Engineer: The target is a Roadblock/LAMTOR2 domain-containing protein from a Candidatus Lokiarchaeota archaeon: MDSIQIEKLSKELIKLETVLGIIGIVLVNRNGLTITSRVPRTINEKKMGALAATMFEAMETAIEELNEDIINITVEYDEYQLVVMGATNQVILVTLIEYNIDLGITLIEVEETLNIIQDLIRDDKNVD

The starting binder is a nanobody, numbered sequentially along its chain: EVQLVESGGGLVQAGGSLRLSCVASGILLDDDVLAWYRQPPGNERDWVATIFLTLTFYADSVKGRFTVSRDNAKNTLYLQMNSLEPEDTATYYCWDDDNDIWGQGTLVTVSS

Predicted complex (target, then binder):
């Protein structure tokens, strides 16, 4: 993934960050390495990304016998909701959301961003 | 002054094993996100494995055969390579993502 692609992805995360209730966003590769992020200074995007990638792989393994695809993984704790979605076979979108926000409306915005990210990454001819 | 130095590469027959080491100096590996990459002759550099704390990630081509680990007391990252195949022939590099530094590489040659 080249620097131009990463900048386009970063701009999409900036747009998503403006949505009410979104605290932070991390785009991470399944290899556990952060691609780009928009998080507050109090959040370690690398730790969040790597943990999310681990959870996603573990859940895929756990449901492998169901022959189903994961739509999202939602984890709720103290003050936050963490939503993890597969963008491509290699890329995961991680969104940190305020506890008291209605996920239904927020997820519409996240899914729109996910679709744009998918299109931006699919322009890479060498991904198979 | 800051550097990563790989060692442990060499010539090995298919089915054999090697253990690569990456010793850091001038920095502490600590909680850093660390990775191994490899560059096969005449090809691009490919990701092999990542370690962050106790979390590990592997390329599909090495899963089950390679194990990444770290020893923070020795400031060292390891790659245990078992059941080696000729396709594993490459120069192996360690990478510290937090500091954006690479080692100089160590050559692994797997013969048929």
């Amino acid at each position: 993934m080249d620097s131009i692609q990463i900048e386009k992805l970063s701009k999409e995360l900036i747009k998503l960050e403006t949505v009410l209730g979104i605290i932070g966003i991390v785009l991470v590769n399944r290899n556990g390495l952060t691609i780009t992020s928009r998080v507050p200074r109090t959040i370690n995007e690398k730790k969040m990304g790597a943990l999310a990638a681990t959870m996603f792989e573990a859940m895929e393994t756990a449901i492998e016998e169901l022959n189903e695809d994961i739509i999202n993984i939602t984890v709720e704790y103290d003050e936050y909701q963490l939503v993890v979605m597969g963008a491509t076979n290699q890329v995961i979108l991680v969104t940190l959301i305020e506890y008291n926000i209605d996920l239904g409306i927020t997820l519409i915005e996240v899914e729109e961003t996910l679709n744009i990210i998918q299109d931006l990454i699919r322009d890479d001819k060498n991904v198979d | 002054e800051v550097q990563l130095v790989e060692s442990g590469g060499g010539l090995v027959q298919a089915g054999g094993s090697l253990r690569l080491s990456c010793v850091a100096s001038g920095i502490l590996l600590d909680d850093d996100v660390l990775a191994w990459y490899r560059q096969p002759p005449g090809n691009e550099r490919d990701w092999v494995a990542t370690i962050f704390l106790t979390l590990t990630f592997y390329a599909d081509s090495v899963k089950g055969r390679f194990t990444v680990s770290r020893d923070n007391a020795k400031n060292t990252l390891y790659l245990q390579m078992n059941s080696l195949e000729p396709e594993d022939t490459a120069t192996y590099y360690c990478w510290d993502d937090d500091n954006d530094i690479w080692g100089q590489g160590t050559l692994v040659t797997v013969s048929s």

What does the site look like?

Analyst: The target presents a helical face carrying Lys46, Lys47, Ala50, Leu51, Ala53, Thr54 and Glu57, beside loop residues Arg30 to Thr34 and Asn44. The binder's CDR2 covers the mostly nonpolar middle, while its CDR3 Asp97 forms a salt bridge with target Lys46. All structures and outcomes here are computed, not measured.

Engineer: What happens on changing the binder's phenylalanine 52 to arginine and aspartate 98 to tryptophan?

Analyst: Predicted binding is far weaker. Phe52 in CDR2 rests against target Lys47 and Ala50, while Asp98 in CDR3 grazes target Lys46. The variant has no reliable pose. Positive charge near lysines and added bulk are both plausible causes.

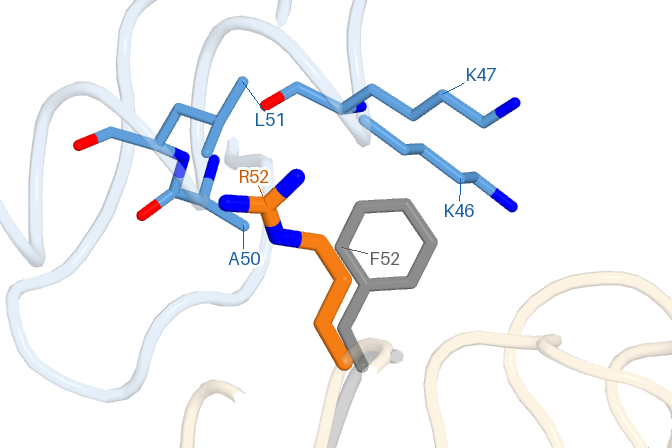
Phenylalanine 52 to arginine, overlaid on the earlier pose near target Lys47 and Ala50, with the old side chain gray, the new one orange and target residues blue. In every panel, a dashed line is a polar contact in that particular model; some don't hold up in repeat predictions, and the text doesn't count them.

Engineer: And threonine 50 to histidine with phenylalanine 57 to asparagine, both in CDR2?

Analyst: That ranks far worse, with no dependable placement. Thr50 hydrogen-bonds to the backbone of target Asn31, and Phe57 covers target Asn31, Gly32, Ala50, Ala53 and Thr54. A short amide may leave that patch bare, but either change could be responsible.

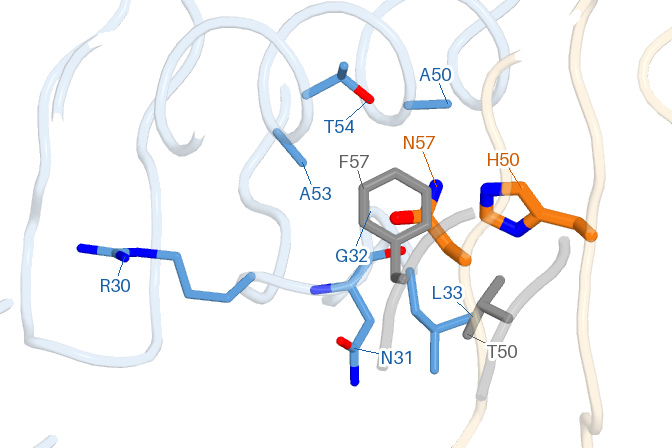
Threonine 50 to histidine and phenylalanine 57 to asparagine, near target Asn31, Gly32 and Ala53.

Engineer: What about threonine 50 to tyrosine alone?

Analyst: It is predicted to be tolerated, ranking about level, so the start remains the running best. The hydrogen bond moves to the backbone of target Gly32, and the ring meets target Gly32 and Ala50. Elsewhere, binder Asp97 trades its backbone bond to target Lys46 for a bond to target Asn44. Gains and losses seem to cancel.

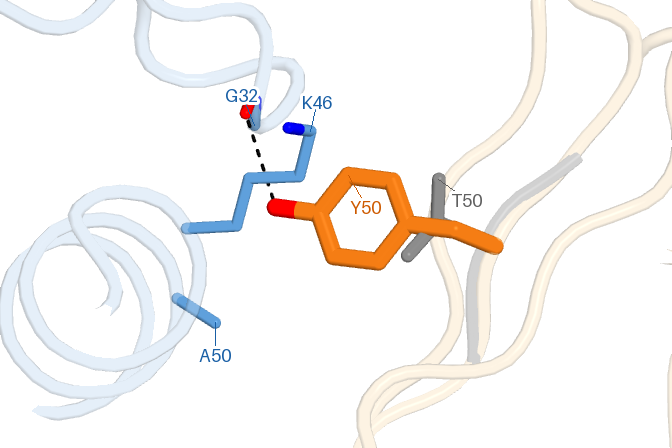
Threonine 50 to tyrosine near target Gly32 and Ala50, with the old binder overlaid on the new pose.

Engineer: How does aspartate 98 to tyrosine fare?

Analyst: It brings a large predicted loss. Asp98 only brushes target Lys46, yet with tyrosine no convincing pose emerges. The contacts don't explain this, though tryptophan here also accompanies a large loss, suggesting that big rings fit poorly.

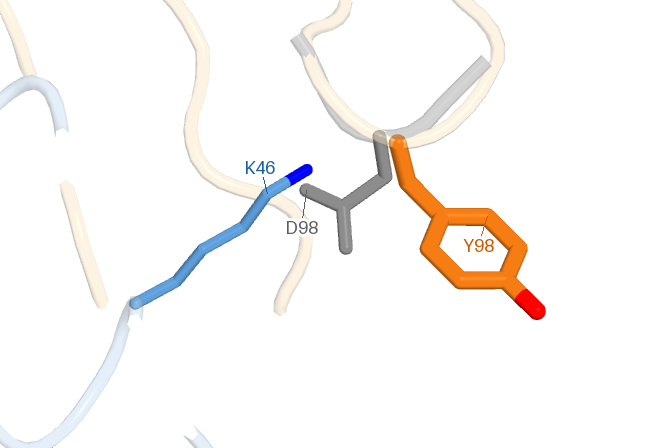
Aspartate 98 to tyrosine, overlaid on the earlier pose beside target Lys46.

Engineer: And phenylalanine 57 to arginine?

Analyst: This ranks better and becomes the running best. Arginine keeps contact with target Asn31 and Ala53, hydrogen-bonds to the backbones of target Arg30 and Ala53, and forms a salt bridge with target Glu57. Its long chain apparently preserves packing while its charged tip reaches partners a phenyl ring cannot use. Binder Asp98 and Asp100 also gain salt bridges to target Lys47 and Lys46, respectively.

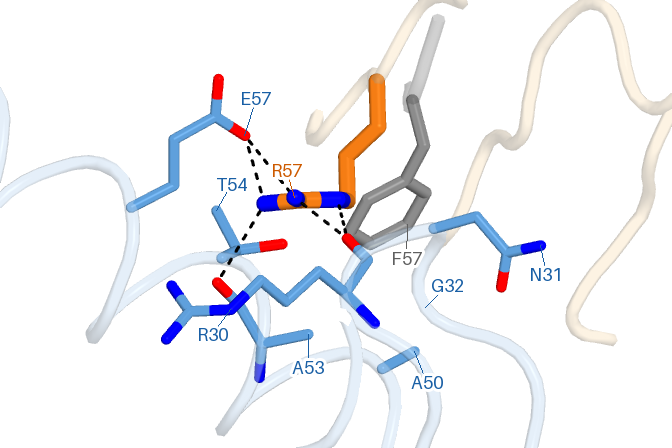
Phenylalanine 57 to arginine among target Arg30, Asn31, Ala53 and Glu57.

Engineer: With Arg57 in place, what does aspartate 97 to tyrosine do?

Analyst: It is predicted to be severely damaging. Asp97 lies against target Leu33 and holds target Lys46 through a salt bridge and a backbone hydrogen bond. Tyrosine leaves no credible pose, probably because it removes the charge and crowds a close fit.

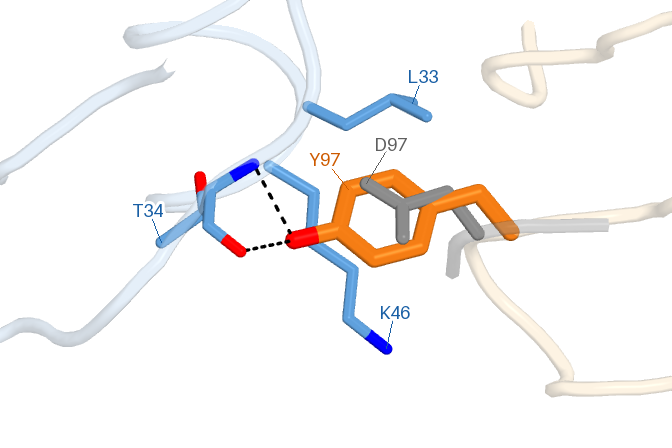
Aspartate 97 to tyrosine near target Leu33, Thr34 and Lys46.

Engineer: What about aspartate 32 to glycine, in CDR1?

Analyst: Predicted binding is weaker. Either residue hardly reaches target Lys47, but binder Asp31 loses its packing there, and binder Arg57 and Asp98 lose hydrogen bonds to target Ala53 and Asn44. Glycine may loosen the loop and shift the interface.

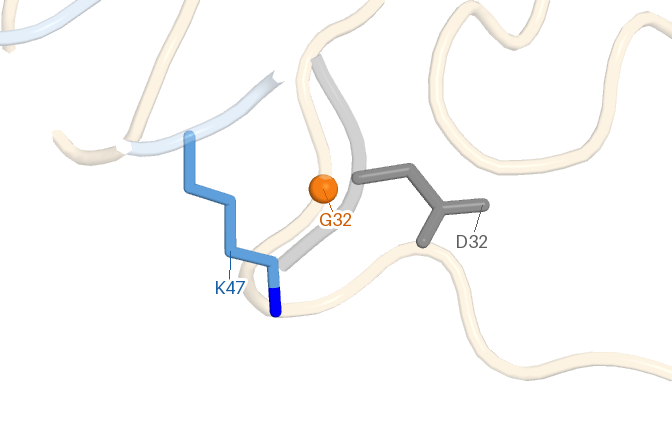
Aspartate 32 to glycine beside target Lys47.

Engineer: And phenylalanine 52 to tryptophan?

Analyst: The variant ranks far worse and finds no trustworthy pose. Phe52 fits against target Lys47 and Ala50, where the larger double ring presumably lacks room.

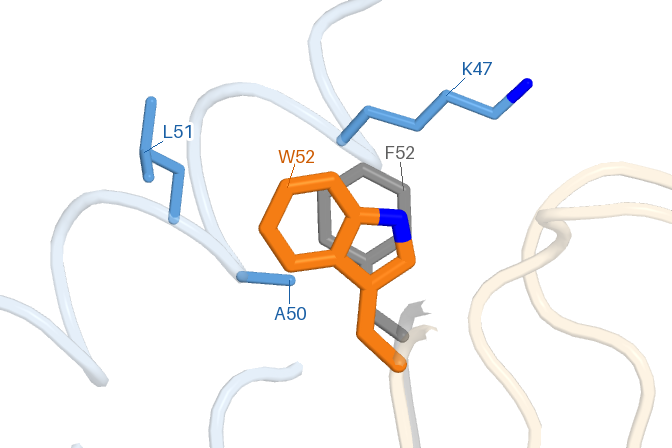
Phenylalanine 52 to tryptophan near target Lys47, Ala50 and Leu51.

Engineer: How about aspartate 31 to glutamine, in CDR1?

Analyst: That is a predicted loss. Asp31 lies against target Lys47 and forms a salt bridge with it, whereas neutral glutamine offers only a backbone hydrogen bond. Binder Asp100 also loses its bridge to target Lys46. Charge pairing appears to matter here.

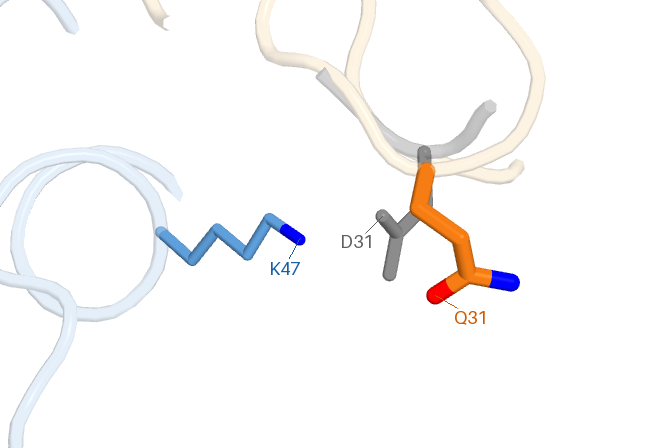
Aspartate 31 to glutamine beside target Lys47.

Engineer: What does valine 33 to isoleucine do in the same loop?

Analyst: Predicted binding becomes much weaker, and the pose is uncertain. Val33 nestles among target Lys46, Lys47 and Ala50. Isoleucine adds just one carbon, which suggests a very tight space.

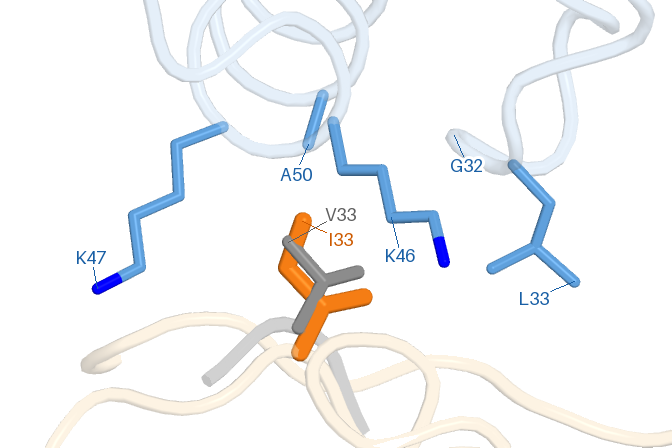
Valine 33 to isoleucine near target Lys46, Lys47 and Ala50.

Engineer: And aspartate 100 to glutamate, in CDR3?

Analyst: It is predicted to be advantageous and joins Arg57 in the running best. Glutamate keeps the salt bridge to target Lys46 and also lies against that lysine, probably thanks to its extra reach. Binder Asp32 gains a bridge to target Lys47, and binder Asp97 a hydrogen bond to the backbone of target Thr34.

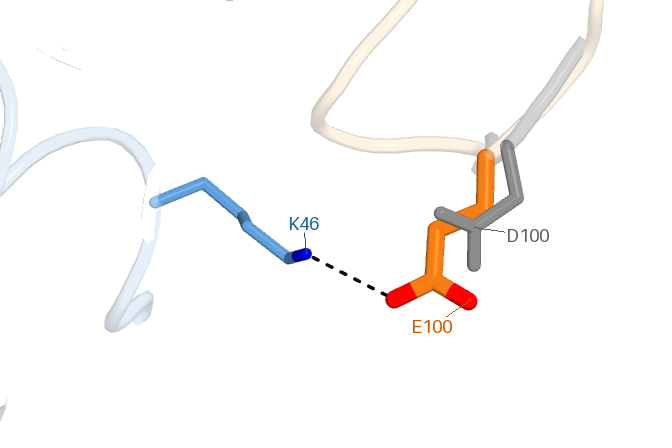
Aspartate 100 to glutamate beside target Lys46.

Engineer: What about tryptophan 95 to phenylalanine with glutamate 100 to tyrosine?

Analyst: The pair ranks worse. Trp95 in CDR3 only skims target Leu33, while Glu100 pairs with target Lys46. Neither replacement keeps a lasting target contact. The lost salt bridge may contribute, but the effects cannot be separated.

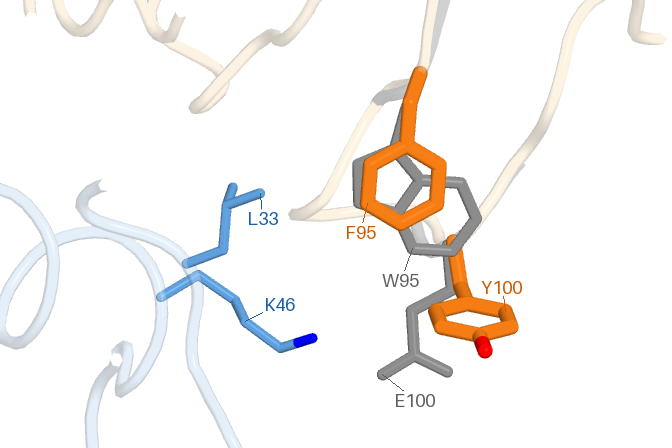
Tryptophan 95 to phenylalanine and glutamate 100 to tyrosine, near target Leu33 and Lys46.

Engineer: And arginine 57 to isoleucine with glutamate 100 to tryptophan?

Analyst: Predicted binding is about unchanged, and the running best stays. In that design, Arg57 hydrogen-bonds to target Thr54 and the Arg30 backbone. Isoleucine instead packs against target Asn31, Ala53 and Thr54, while Trp100 gives up the salt bridge and scarcely meets target Lys46. Nonpolar packing may compensate, so neither charge looks indispensable.

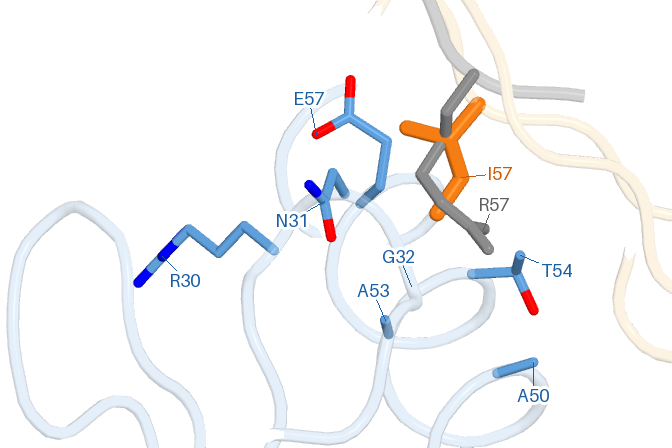
Arginine 57 to isoleucine among target Asn31, Ala53 and Thr54.

Engineer: How do aspartate 32 to tyrosine and phenylalanine 52 to valine fare together?

Analyst: They rank about the same and are not carried forward. Tyr32 loses the salt bridge to target Lys47. Val52 also lets go of that lysine but keeps target Ala50 and Leu51, and binder Leu53 now reaches target Leu51. A smaller hydrophobic side chain seems workable at 52, at least in this pairing.

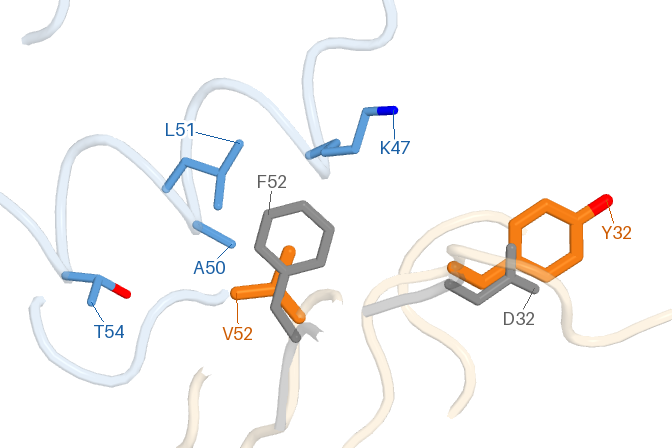
Aspartate 32 to tyrosine and phenylalanine 52 to valine, near target Lys47, Ala50 and Leu51.

Engineer: What about glutamate 100 to arginine?

Analyst: A predicted loss follows. The salt bridge gives way to a positive charge close to target Lys46, so repulsion is the likely cause. Binder Asp97 also loses its hydrogen bond to target Thr34.

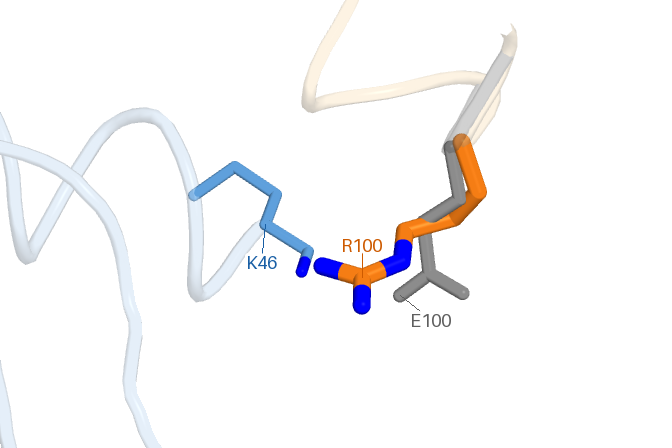
Glutamate 100 to arginine beside target Lys46.

Engineer: And leucine 55 to phenylalanine with aspartate 98 to asparagine?

Analyst: Predicted binding is stronger, and both enter the running best. In CDR2, Phe55 rests on target Thr54 as leucine does, perhaps covering it more fully. Asn98 keeps the hydrogen bond to target Asn44 and the packing on target Lys46, but it and binder Asp32 lose their bridges to target Lys47. The contacts don't explain the gain, and neither change can be credited alone.

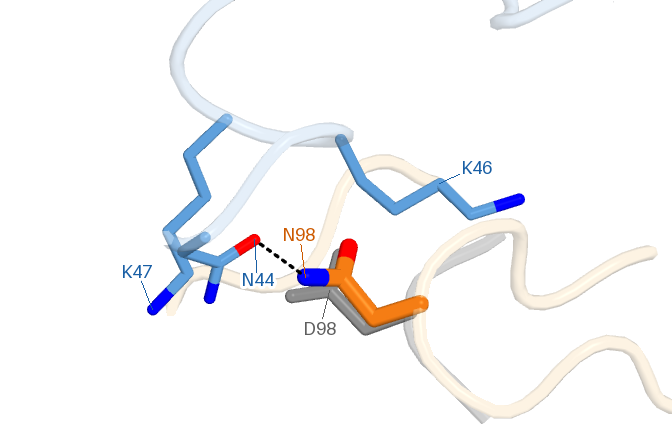
Aspartate 98 to asparagine near target Asn44, Lys46 and Lys47.

Engineer: What happens with threonine 50 to valine and arginine 57 to methionine?

Analyst: That ranks far worse, without a reliable pose. Valine lacks the hydroxyl that bonds to target Asn31, and methionine cannot reproduce arginine's links to target Arg30, Ala53 and Glu57. Since isoleucine at 57 is tolerated in another pairing, the hydroxyl may matter, though that is unproven.

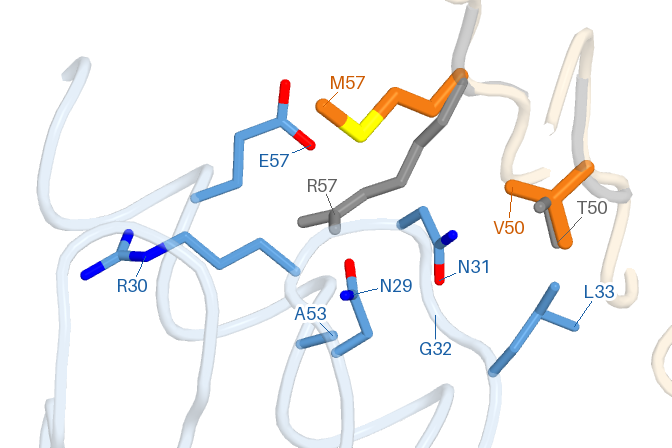
Threonine 50 to valine and arginine 57 to methionine, overlaid on the earlier pose near target Arg30, Asn31 and Glu57.

Engineer: And aspartate 32 to phenylalanine with tryptophan 95 to leucine?

Analyst: The combination is predicted to be damaging. Position 32 remains marginal to target Lys47, and Leu95 loses a faint contact with target Leu33. Such small differences explain little. Both variants replacing Trp95 rank worse, hinting at a structural role, but each includes another change.

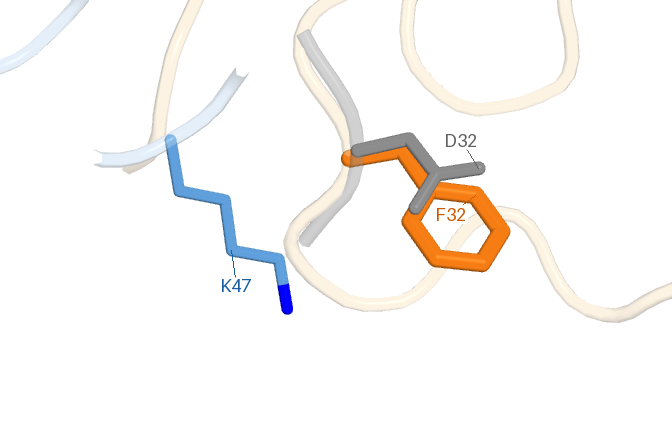
Aspartate 32 to phenylalanine beside target Lys47.

Engineer: Which design comes out best overall?

Analyst: The one with phenylalanine 57 to arginine, aspartate 100 to glutamate, leucine 55 to phenylalanine and aspartate 98 to asparagine. It ranks far better than the start, with a confidently predicted interface: EVQLVESGGGLVQAGGSLRLSCVASGILLDDDVLAWYRQPPGNERDWVATIFLTFTRYADSVKGRFTVSRDNAKNTLYLQMNSLEPEDTATYYCWDDNNEIWGQGTLVTVSS

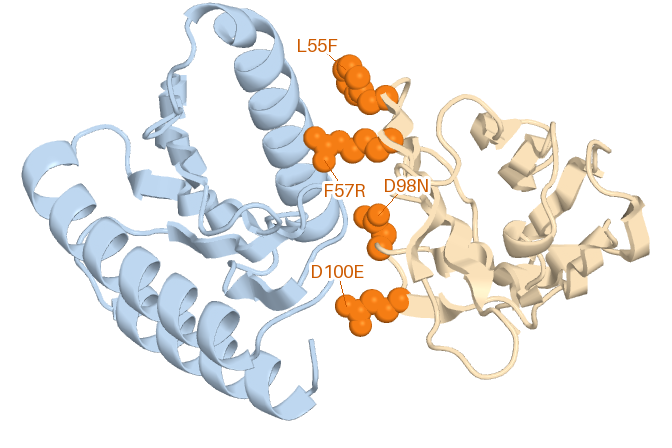
The final complex, with the target pale blue, the binder pale orange and side chains that differ from the start as orange spheres.

Engineer: So what does this target want from a binder?

Analyst: The predictions favor acidic and polar side chains around its lysines: binder Asp31 facing target Lys47, and binder Asp97, Asn98 and Glu100 around target Lys46. Over target Ala50, Leu51 and Thr54, they favor well-fitted hydrophobic residues, namely binder Val33, Phe52 and Phe55. Binder position 57 does best with arginine, which reaches target Glu57 and nearby backbone, and position 50 appears to suit a hydroxyl that can bond to the target's loop.

They disfavor extra bulk at binder positions 33 and 52, large rings at 97 and 98, glycine at 32, loss of the acid at 31 and positive charge at 100. More tentatively, they favor leaving binder Trp95 in place.